# Editing an antibody against a bacterial PIN domain protein

The target is a bacterial PIN domain-containing protein. The site is mostly helical, with adjoining loops, and mixes hydrophobic side chains with charged ones.

Target sequence: MITFVDTNVLLDVFLPDPRWGEASKKLLDQAYAQGSLIINEIIYAELAPQFTGRSLLDDTLKVLGIRIVSLDLESAYGAGMKWKEYRKAGGTRNRVLADFLIAAHAKMHADRLLTRDRGFYKKYFSDIEIF

The starting antibody Fv, numbered sequentially along each chain: VH: QVQLVQSGAEVKKPGASVKVSCKAFGYTFTINVIHWVRQAPGQGLEWVGWIVIRNGDTKYAQKFQGRVTMTRDTSISTAYMELSRLRSDDTAVYYCARAQIDLALFVLDVWGQGTMVTVSS VL: DIQMTQSPSSVSASVGDRVTIACRASQDINNGVNWYQQRPGKAPQLLIYAASNLYSGVPSRFSGSGSGTDFTLTINSLQPEDFATYYCQQNYSTALTFGGGTKLEIK

In silico complex, binder last:
């Protein structure tokens, strides 16, 4: 099983978050036991400010066995079309294109998305399993 | 109780090898990094290297490249450091230390008790 | 390698005093400094990570500060158990390096 991991779940573990850290660690351990973990360049960029240097970020991902899967044009096009649908359906402008790129990329390259932002993804991306 | 327990003191002659063990208790061994740090008598701390327990990947300090080998046996929750071609200036206490996932994996939060390695002719 | 220079190498102080220990990196390391305490005959113990974060169970009289190249560990109102050697350590690079240590002795 391939699990795409959202930024907030990883930050809950790394910081750690005093409220969500244990819950997110448990879910991450479960996903890890059930298969492989992937992220993309958007997640990588969102993690980067929390690390003192790139070497630490890269080695932390390596230690966790997290593979980086690059964005492709099919995923990017699908994200753009979902963003258009979201806006047309009255969605607020507080959602940026990155949220749609994450969801579309996870749909194409993973079996499920691990995230704390469950309501948004369940509502607008019903064709992907939310873990 | 989270702890690291190391093998006992060793006395070696120059040119020999030593292998120190570090057994983990009270946590999931496979999701962490084990670091090795040494301290010569009356001296400061010196980083030797680290090993990723899950996959066996290693990084060694330049000073030890070619003389040190770090391994692990996940079935018995044990990490090893082997240092070859020993010299008298390798006399030190050798510590293993855990890097905890929830503090970024290069913060050494749990240390073993240390293993004294004495190299004398 | 990133070099970490600690000062002073030793300091004498009394119970109740405030002590400051300095650490300088050979390059900008952002906040990539950890601090350890080592009592005689014992393994080191983590005090501070990421320059200023207090590790769980460490008394609040310990604090860390700094960024870039210059970092400090401060101990407010020294206790008898605080007489030990203190080390800074950088983790900006995954090839870790330690400062030379600062021995804190009772006056």
């Amino acid at each position: 099983m391939i699990t795409f991991v959202d930024t907030n779940v990883l930050l809950d573990v790394f910081l750690p978050d005093p409220r969500w850290g244990e819950a997110s660690k448990k879910l991450l351990d479960q996903a890890y036991a059930q298969g492989s973990l992937i992220i993309n360049e958007i997640i990588y960029a969102e993690l980067a400010p929390q690390f003192t240097g790139r070497s630490l970020l890269d080695d932390t991902l390596k230690v966790l066995g997290i593979r980086i899967v690059s964005l492709d044009l099919e995923s990017a096009y699908g994200a753009g079309m979902k963003w258009k649908e979201y806006r047309k359906a009255g969605g607020t402008r507080n959602r940026v294109l990155a949220d749609f790129l994450i969801a579309a990329h996870a749909k194409m390259h993973a079996d499920r998305l691990l995230t704390r932002d469950r309501g948004f993804y369940k509502k607008y991306f019903s064709d992907i399993e939310i873990f | 109780q989270v702890q690291l327990v190391q093998s006992g003191a060793e006395v070696k002659k120059p040119g020999a090898s030593v292998k120190v063990s570090c057994k983990a208790f009270g946590y999931t061994f496979t999701i962490n990094v084990i670091h090795w740090v040494r301290q010569a008598p009356g001296q400061g701390l010196e980083w030797v290297g680290w090993i990723v327990i899950r996959n066996g990947d290693t990084k060694y300090a330049q000073k030890f490249q070619g003389r040190v080998t770090m391994t692990r046996d996940t079935s018995i929750s044990t990490a090893y450091m082997e240092l070859s071609r020993l010299r008298s200036d390798d006399t030190a206490v050798y510590y293993c230390a855990r890097a905890q996932i929830d503090l970024a994996l290069f913060v050494l939060d749990v240390w073993g008790q240390g293993t004294m390695v004495t190299v004398s002719s | 390698d990133i070099q970490m220079t600690q000062s002073p190498s030793s300091v004498s102080a009394s119970v109740g005093d405030r002590v400051t220990i300095a650490c300088r990196a050979s390059q900008d390391i952002n906040n990539g400094v950890n601090w350890y305490q080592q009592r005689p005959g014992k393994a080191p113990q983590l005090l501070i990570y990421a320059a200023s974060n207090l590790y769980s169970g460490v008394p609040s009289r310990f604090s860390g500060s700094g960024s870039g190249t210059d970092f400090t560990l401060t101990i407010n109102s020294l206790q008898p158990e605080d007489f030990a050697t203190y080390y800074c350590q950088q983790n900006y690079s995954t090839a870790l390096t330690f400062g030379g240590g600062t021995k804190l002795e009772i006056k």

Initially, heavy Val33, Val52 and Leu105 gather around target Val63, while heavy Ile31 and Arg54 meet target Tyr32. The light chain engages mainly through CDR-L3. Every structure and binding effect here is a computed prediction, and none is measured.

1. What does light p.Gly32Asn do to binding, given that this CDR-L1 glycine only grazes target Thr52? It is predicted to impair binding, so the start remains the working design. The variant cannot be placed reliably, but the position may have little room for a side chain.

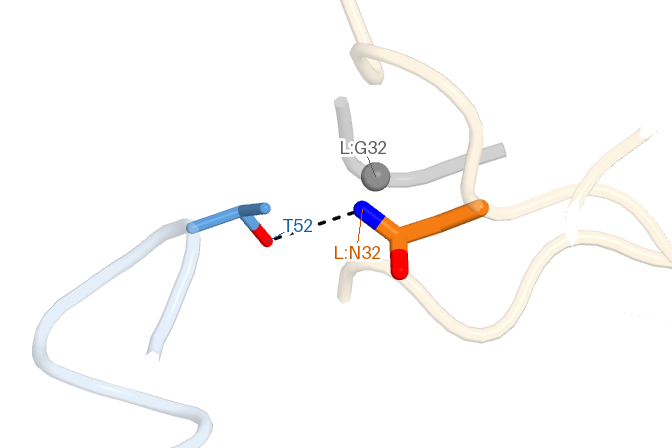
Light p.Gly32Asn near target Thr52, with the old residue gray, the new one orange and the target blue. In every panel, a dashed line is a polar contact in that particular model; only those that persist from model to model count as bonds in the text.

2. Heavy Phe106, in CDR-H3, rests against target Leu56 and Asp59. With heavy p.Phe106Trp, would binding get stronger? Yes, predicted binding strengthens, and the edit enters the working design. Tryptophan keeps both contacts, reaches target Val63 and hydrogen-bonds to target Thr60. Its larger ring and NH donor probably suit this partly polar patch, though neighboring contacts also shift.

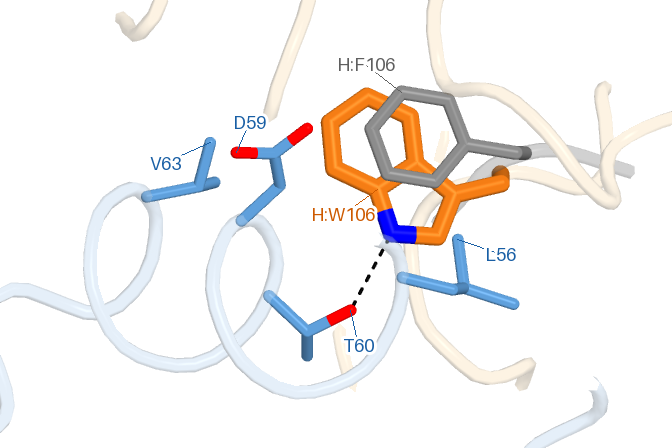
Heavy p.Phe106Trp with target Leu56, Asp59, Thr60 and Val63.

3. Light Tyr92, in CDR-L3, lies against target Thr52 and Gly53. What consequence does light p.Tyr92Phe have? Modelled binding is about the same, and tyrosine stays. Phenylalanine covers the same residues, suggesting that the ring matters more than its hydroxyl.

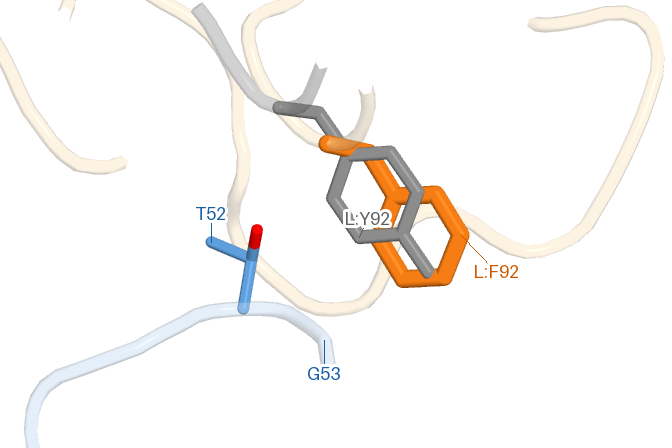
Light p.Tyr92Phe with target Thr52 and Gly53.

4. Light Ile29, in CDR-L1, has only marginal contact with target Thr52. What would you anticipate from light p.Ile29Ser? Essentially no change is predicted, and the edit is dropped. Serine is equally peripheral. The backbone of light Asn91 gains a hydrogen bond to target Thr52, perhaps offsetting the packing that heavy Leu105 loses on target Val63 and Leu64.

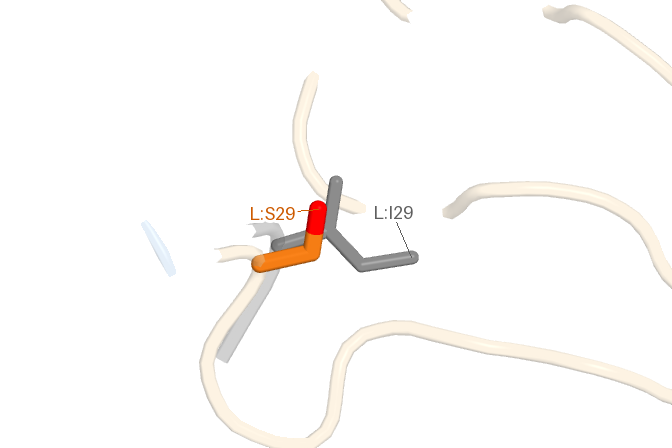
Light p.Ile29Ser, with no target residue close enough to show.

5. What does light p.Asn31Tyr do, at another CDR-L1 position that skims target Thr52? It leaves computed binding about level and is not kept. Tyrosine leans on that threonine and hydrogen-bonds to the backbone of target Gln50, while heavy Arg54 gains a hydrogen bond to target Tyr32. Why these additions bring no benefit is unclear.

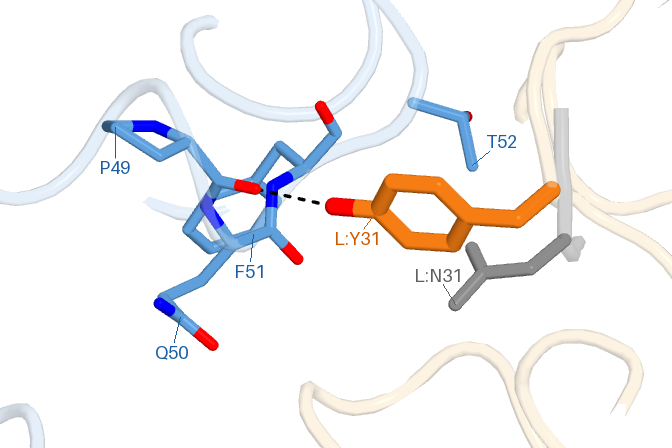
Light p.Asn31Tyr with target Pro49, Gln50, Phe51 and Thr52.

6. Heavy Trp106 touches target Leu56, Asp59 and Val63 and hydrogen-bonds to target Thr60. Would heavy p.Trp106Leu strengthen binding? No, it is predicted to weaken, so tryptophan stays. No dependable structure emerges, but leucine is smaller and has no side-chain donor, so hydrophobicity alone seems insufficient here.

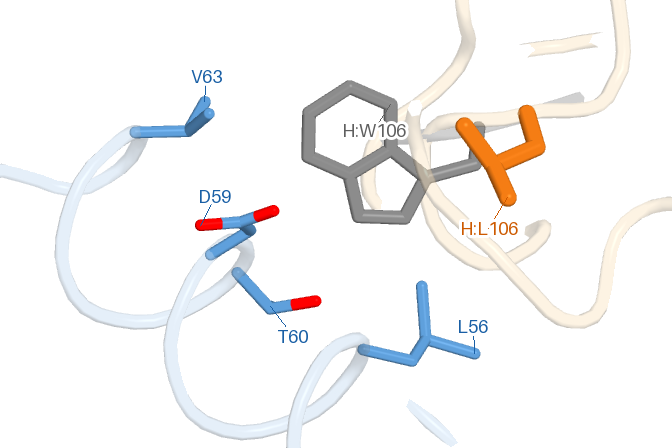
Heavy p.Trp106Leu with target Leu56, Asp59, Thr60 and Val63.

7. Light Asn30, in CDR-L1, sits against target Thr52. What follows from light p.Asn30Trp? Predicted binding becomes weaker, and the edit is discarded. Tryptophan meets the same threonine and finds no new partner for its bulk. The contacts alone do not explain the decline.

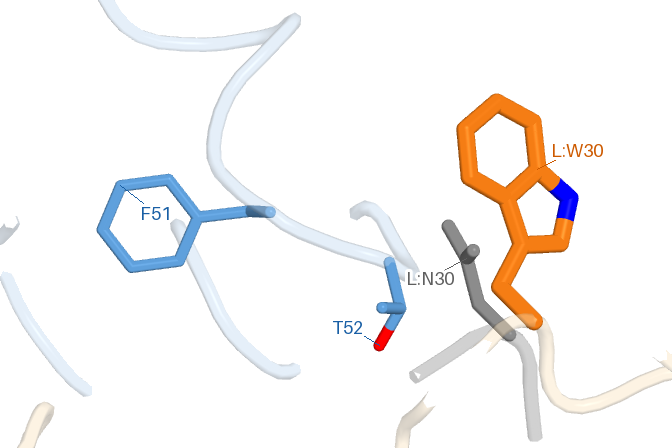
Light p.Asn30Trp with target Phe51 and Thr52.

8. Light Tyr49, a framework residue, brushes target Leu15 and Pro16. What would you expect from light p.Tyr49Phe? Modelled binding hardly changes, and the working design stands. Phenylalanine makes no consistent target contact, so the original glancing touch probably contributes little.

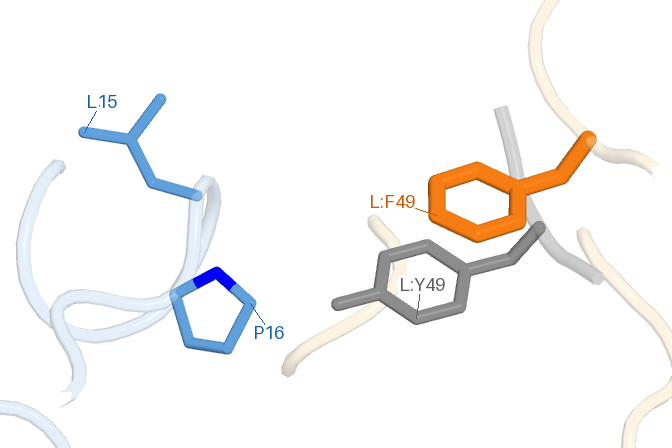
Light p.Tyr49Phe with target Leu15 and Pro16.

9. Light Thr94, in CDR-L3, contacts target Leu56 and Asp59, hydrogen-bonding to the latter. What does light p.Thr94Lys do? It severely impairs predicted binding and is rejected. The resulting arrangement is uncertain. Although lysine complements the aspartate's charge, it is probably too long for a spot where threonine's short hydroxyl-bearing side chain already fits.

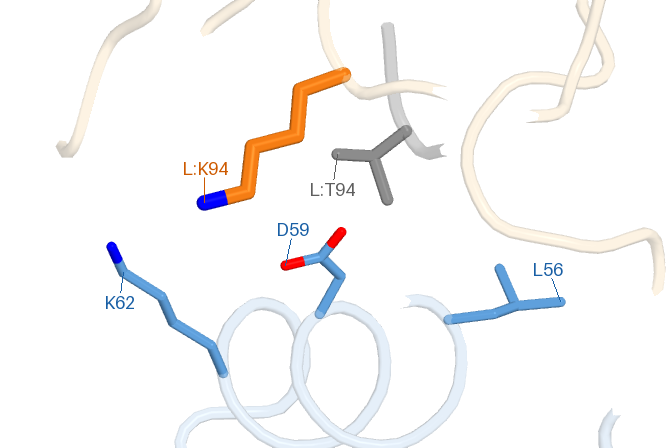
Light p.Thr94Lys with target Leu56, Asp59 and Lys62.

10. Light Asn91, also in CDR-L3, scarcely reaches target Leu56. Would binding be stronger with light p.Asn91Asp? No, it is predicted to be far weaker, and asparagine stays. There is no trustworthy structure to inspect. Since the two side chains are similar in shape, the cost may come from burying a charge or losing a donor that supports the loop.

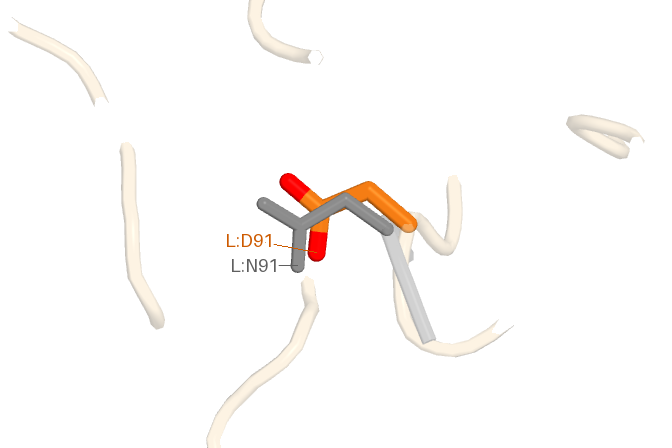
Light p.Asn91Asp, with no target residue near enough to draw.

11. Heavy Leu105, in CDR-H3, nestles against target Val63 and Leu64. What consequence does heavy p.Leu105Arg have? Computed binding becomes stronger, and the edit is carried forward. Arginine only grazes target Phe14, Leu15 and Leu56. Elsewhere, heavy Arg54 gains a salt bridge to target Asp29 and a hydrogen bond to the backbone of target Leu64, and heavy Ala104 meets target Phe14. Heavy Ile31 and Ile101 lose their packing on target Tyr32 and Val13, respectively. The benefit plausibly comes from this wider resettling.

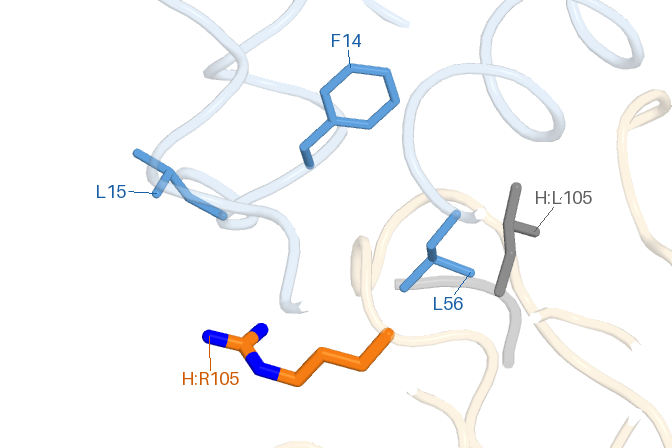
Heavy p.Leu105Arg with target Phe14, Leu15 and Leu56, the old binder overlaid on the new pose.

12. Light Ser93, in CDR-L3, just reaches target Ser55. What would you anticipate from light p.Ser93Asn? Essentially no change in predicted binding, so serine remains. Asparagine only skirts target Ser55 and Leu56, suggesting that neither side chain bears much load.

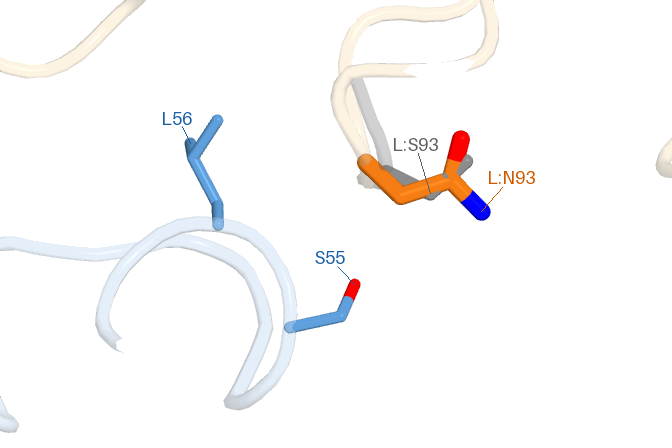
Light p.Ser93Asn with target Ser55 and Leu56.

13. Light Tyr92 still covers target Thr52 and Gly53. What does light p.Tyr92Phe do now that heavy Arg105 is present? As in step 3, it leaves modelled binding about unchanged and is not adopted. Both contacts persist, so the hydroxyl again looks dispensable.

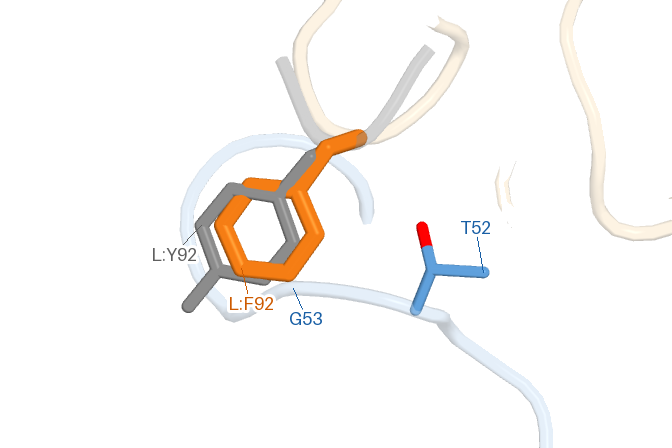
Light p.Tyr92Phe beside target Thr52 and Gly53.

14. Heavy Asp102, in CDR-H3, now contacts target Val13 and Lys25, forming a salt bridge with the lysine. Would heavy p.Asp102Leu strengthen binding? Yes, predicted binding becomes far stronger, and the edit joins the working design. Leucine only brushes target Phe14, Leu15 and Pro16. However, heavy Leu103 gains a backbone-to-backbone hydrogen bond with target Leu15, while heavy Ala104 loses its packing on target Phe14. Removing the charge may let the loop settle along this hydrophobic stretch, outweighing the lost salt bridge.

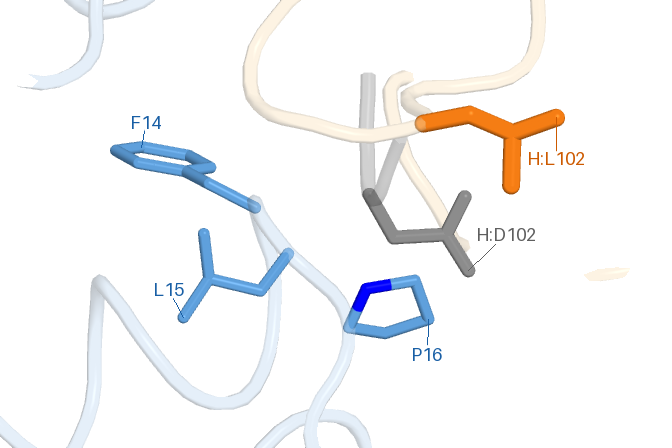
Heavy p.Asp102Leu with target Phe14, Leu15 and Pro16, the old binder overlaid on the new pose.

15. Heavy Arg54, in CDR-H2, forms a salt bridge with target Asp29 and lies against target Tyr32. What follows from heavy p.Arg54Ile? Predicted binding becomes weaker, so arginine stays. Isoleucine touches target Tyr32, Leu64 and Gly65. Among other shifts, heavy Asp57 pairs with target Lys62, while heavy Phe29 leaves target Lys25. The new contacts apparently do not repay the loss of the original salt bridge and packing.

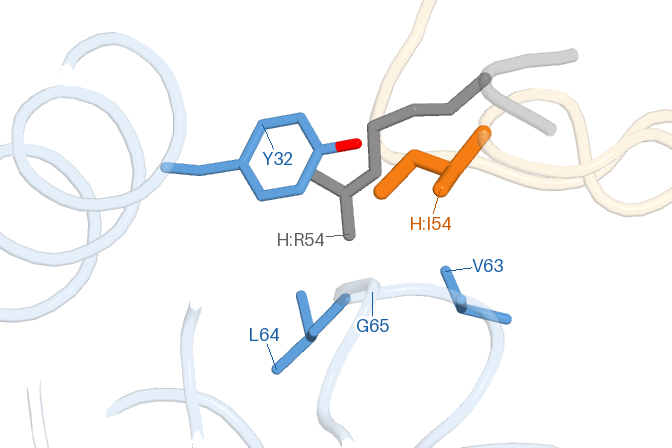
Heavy p.Arg54Ile with target Tyr32, Val63, Leu64 and Gly65, the old binder overlaid on the new pose.

The best design of the series carries heavy p.Asp102Leu + p.Leu105Arg + p.Phe106Trp and is predicted to bind far better than the start.

Its sequence: VH: QVQLVQSGAEVKKPGASVKVSCKAFGYTFTINVIHWVRQAPGQGLEWVGWIVIRNGDTKYAQKFQGRVTMTRDTSISTAYMELSRLRSDDTAVYYCARAQILLARWVLDVWGQGTMVTVSS VL: DIQMTQSPSSVSASVGDRVTIACRASQDINNGVNWYQQRPGKAPQLLIYAASNLYSGVPSRFSGSGSGTDFTLTINSLQPEDFATYYCQQNYSTALTFGGGTKLEIK

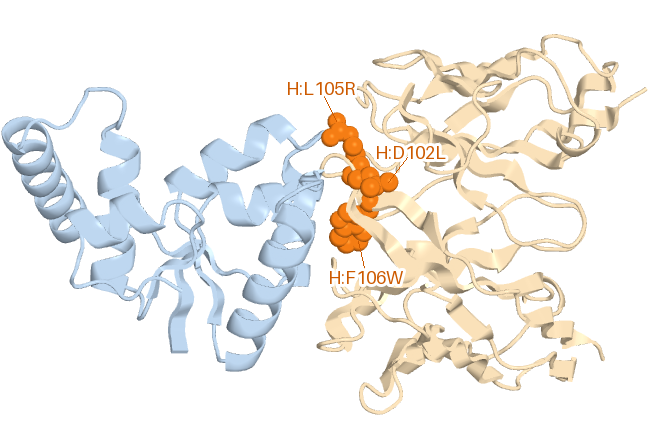
The final complex, with the target pale blue, the binder pale orange and the changed side chains as orange spheres.

What does this target want? The predictions favor an interface built around CDR-H3. At heavy 106, tryptophan beats phenylalanine and leucine, spanning target Leu56, Asp59 and Val63 and bonding to target Thr60. Heavy 102 favors leucine over aspartate, beside the backbone bonds that heavy Leu103 and Ala104 make along target Phe14 and Leu15. Heavy 105 favors arginine, which in the final model bonds to the backbone of target Gln50 and rests on target Thr52.

Around that loop, hydrophobic heavy Val33, Trp50 and Val52 surround target Val63, and positively charged heavy Arg54 and Lys59 pair with target Asp29 and Asp59, respectively. On the light chain, the predictions favor threonine's short donor at 94 and accept either tyrosine or phenylalanine at 92. They argue against lysine at light 94 and aspartate at light 91 above all, and also against asparagine at light 32, tryptophan at light 30 and isoleucine at heavy 54.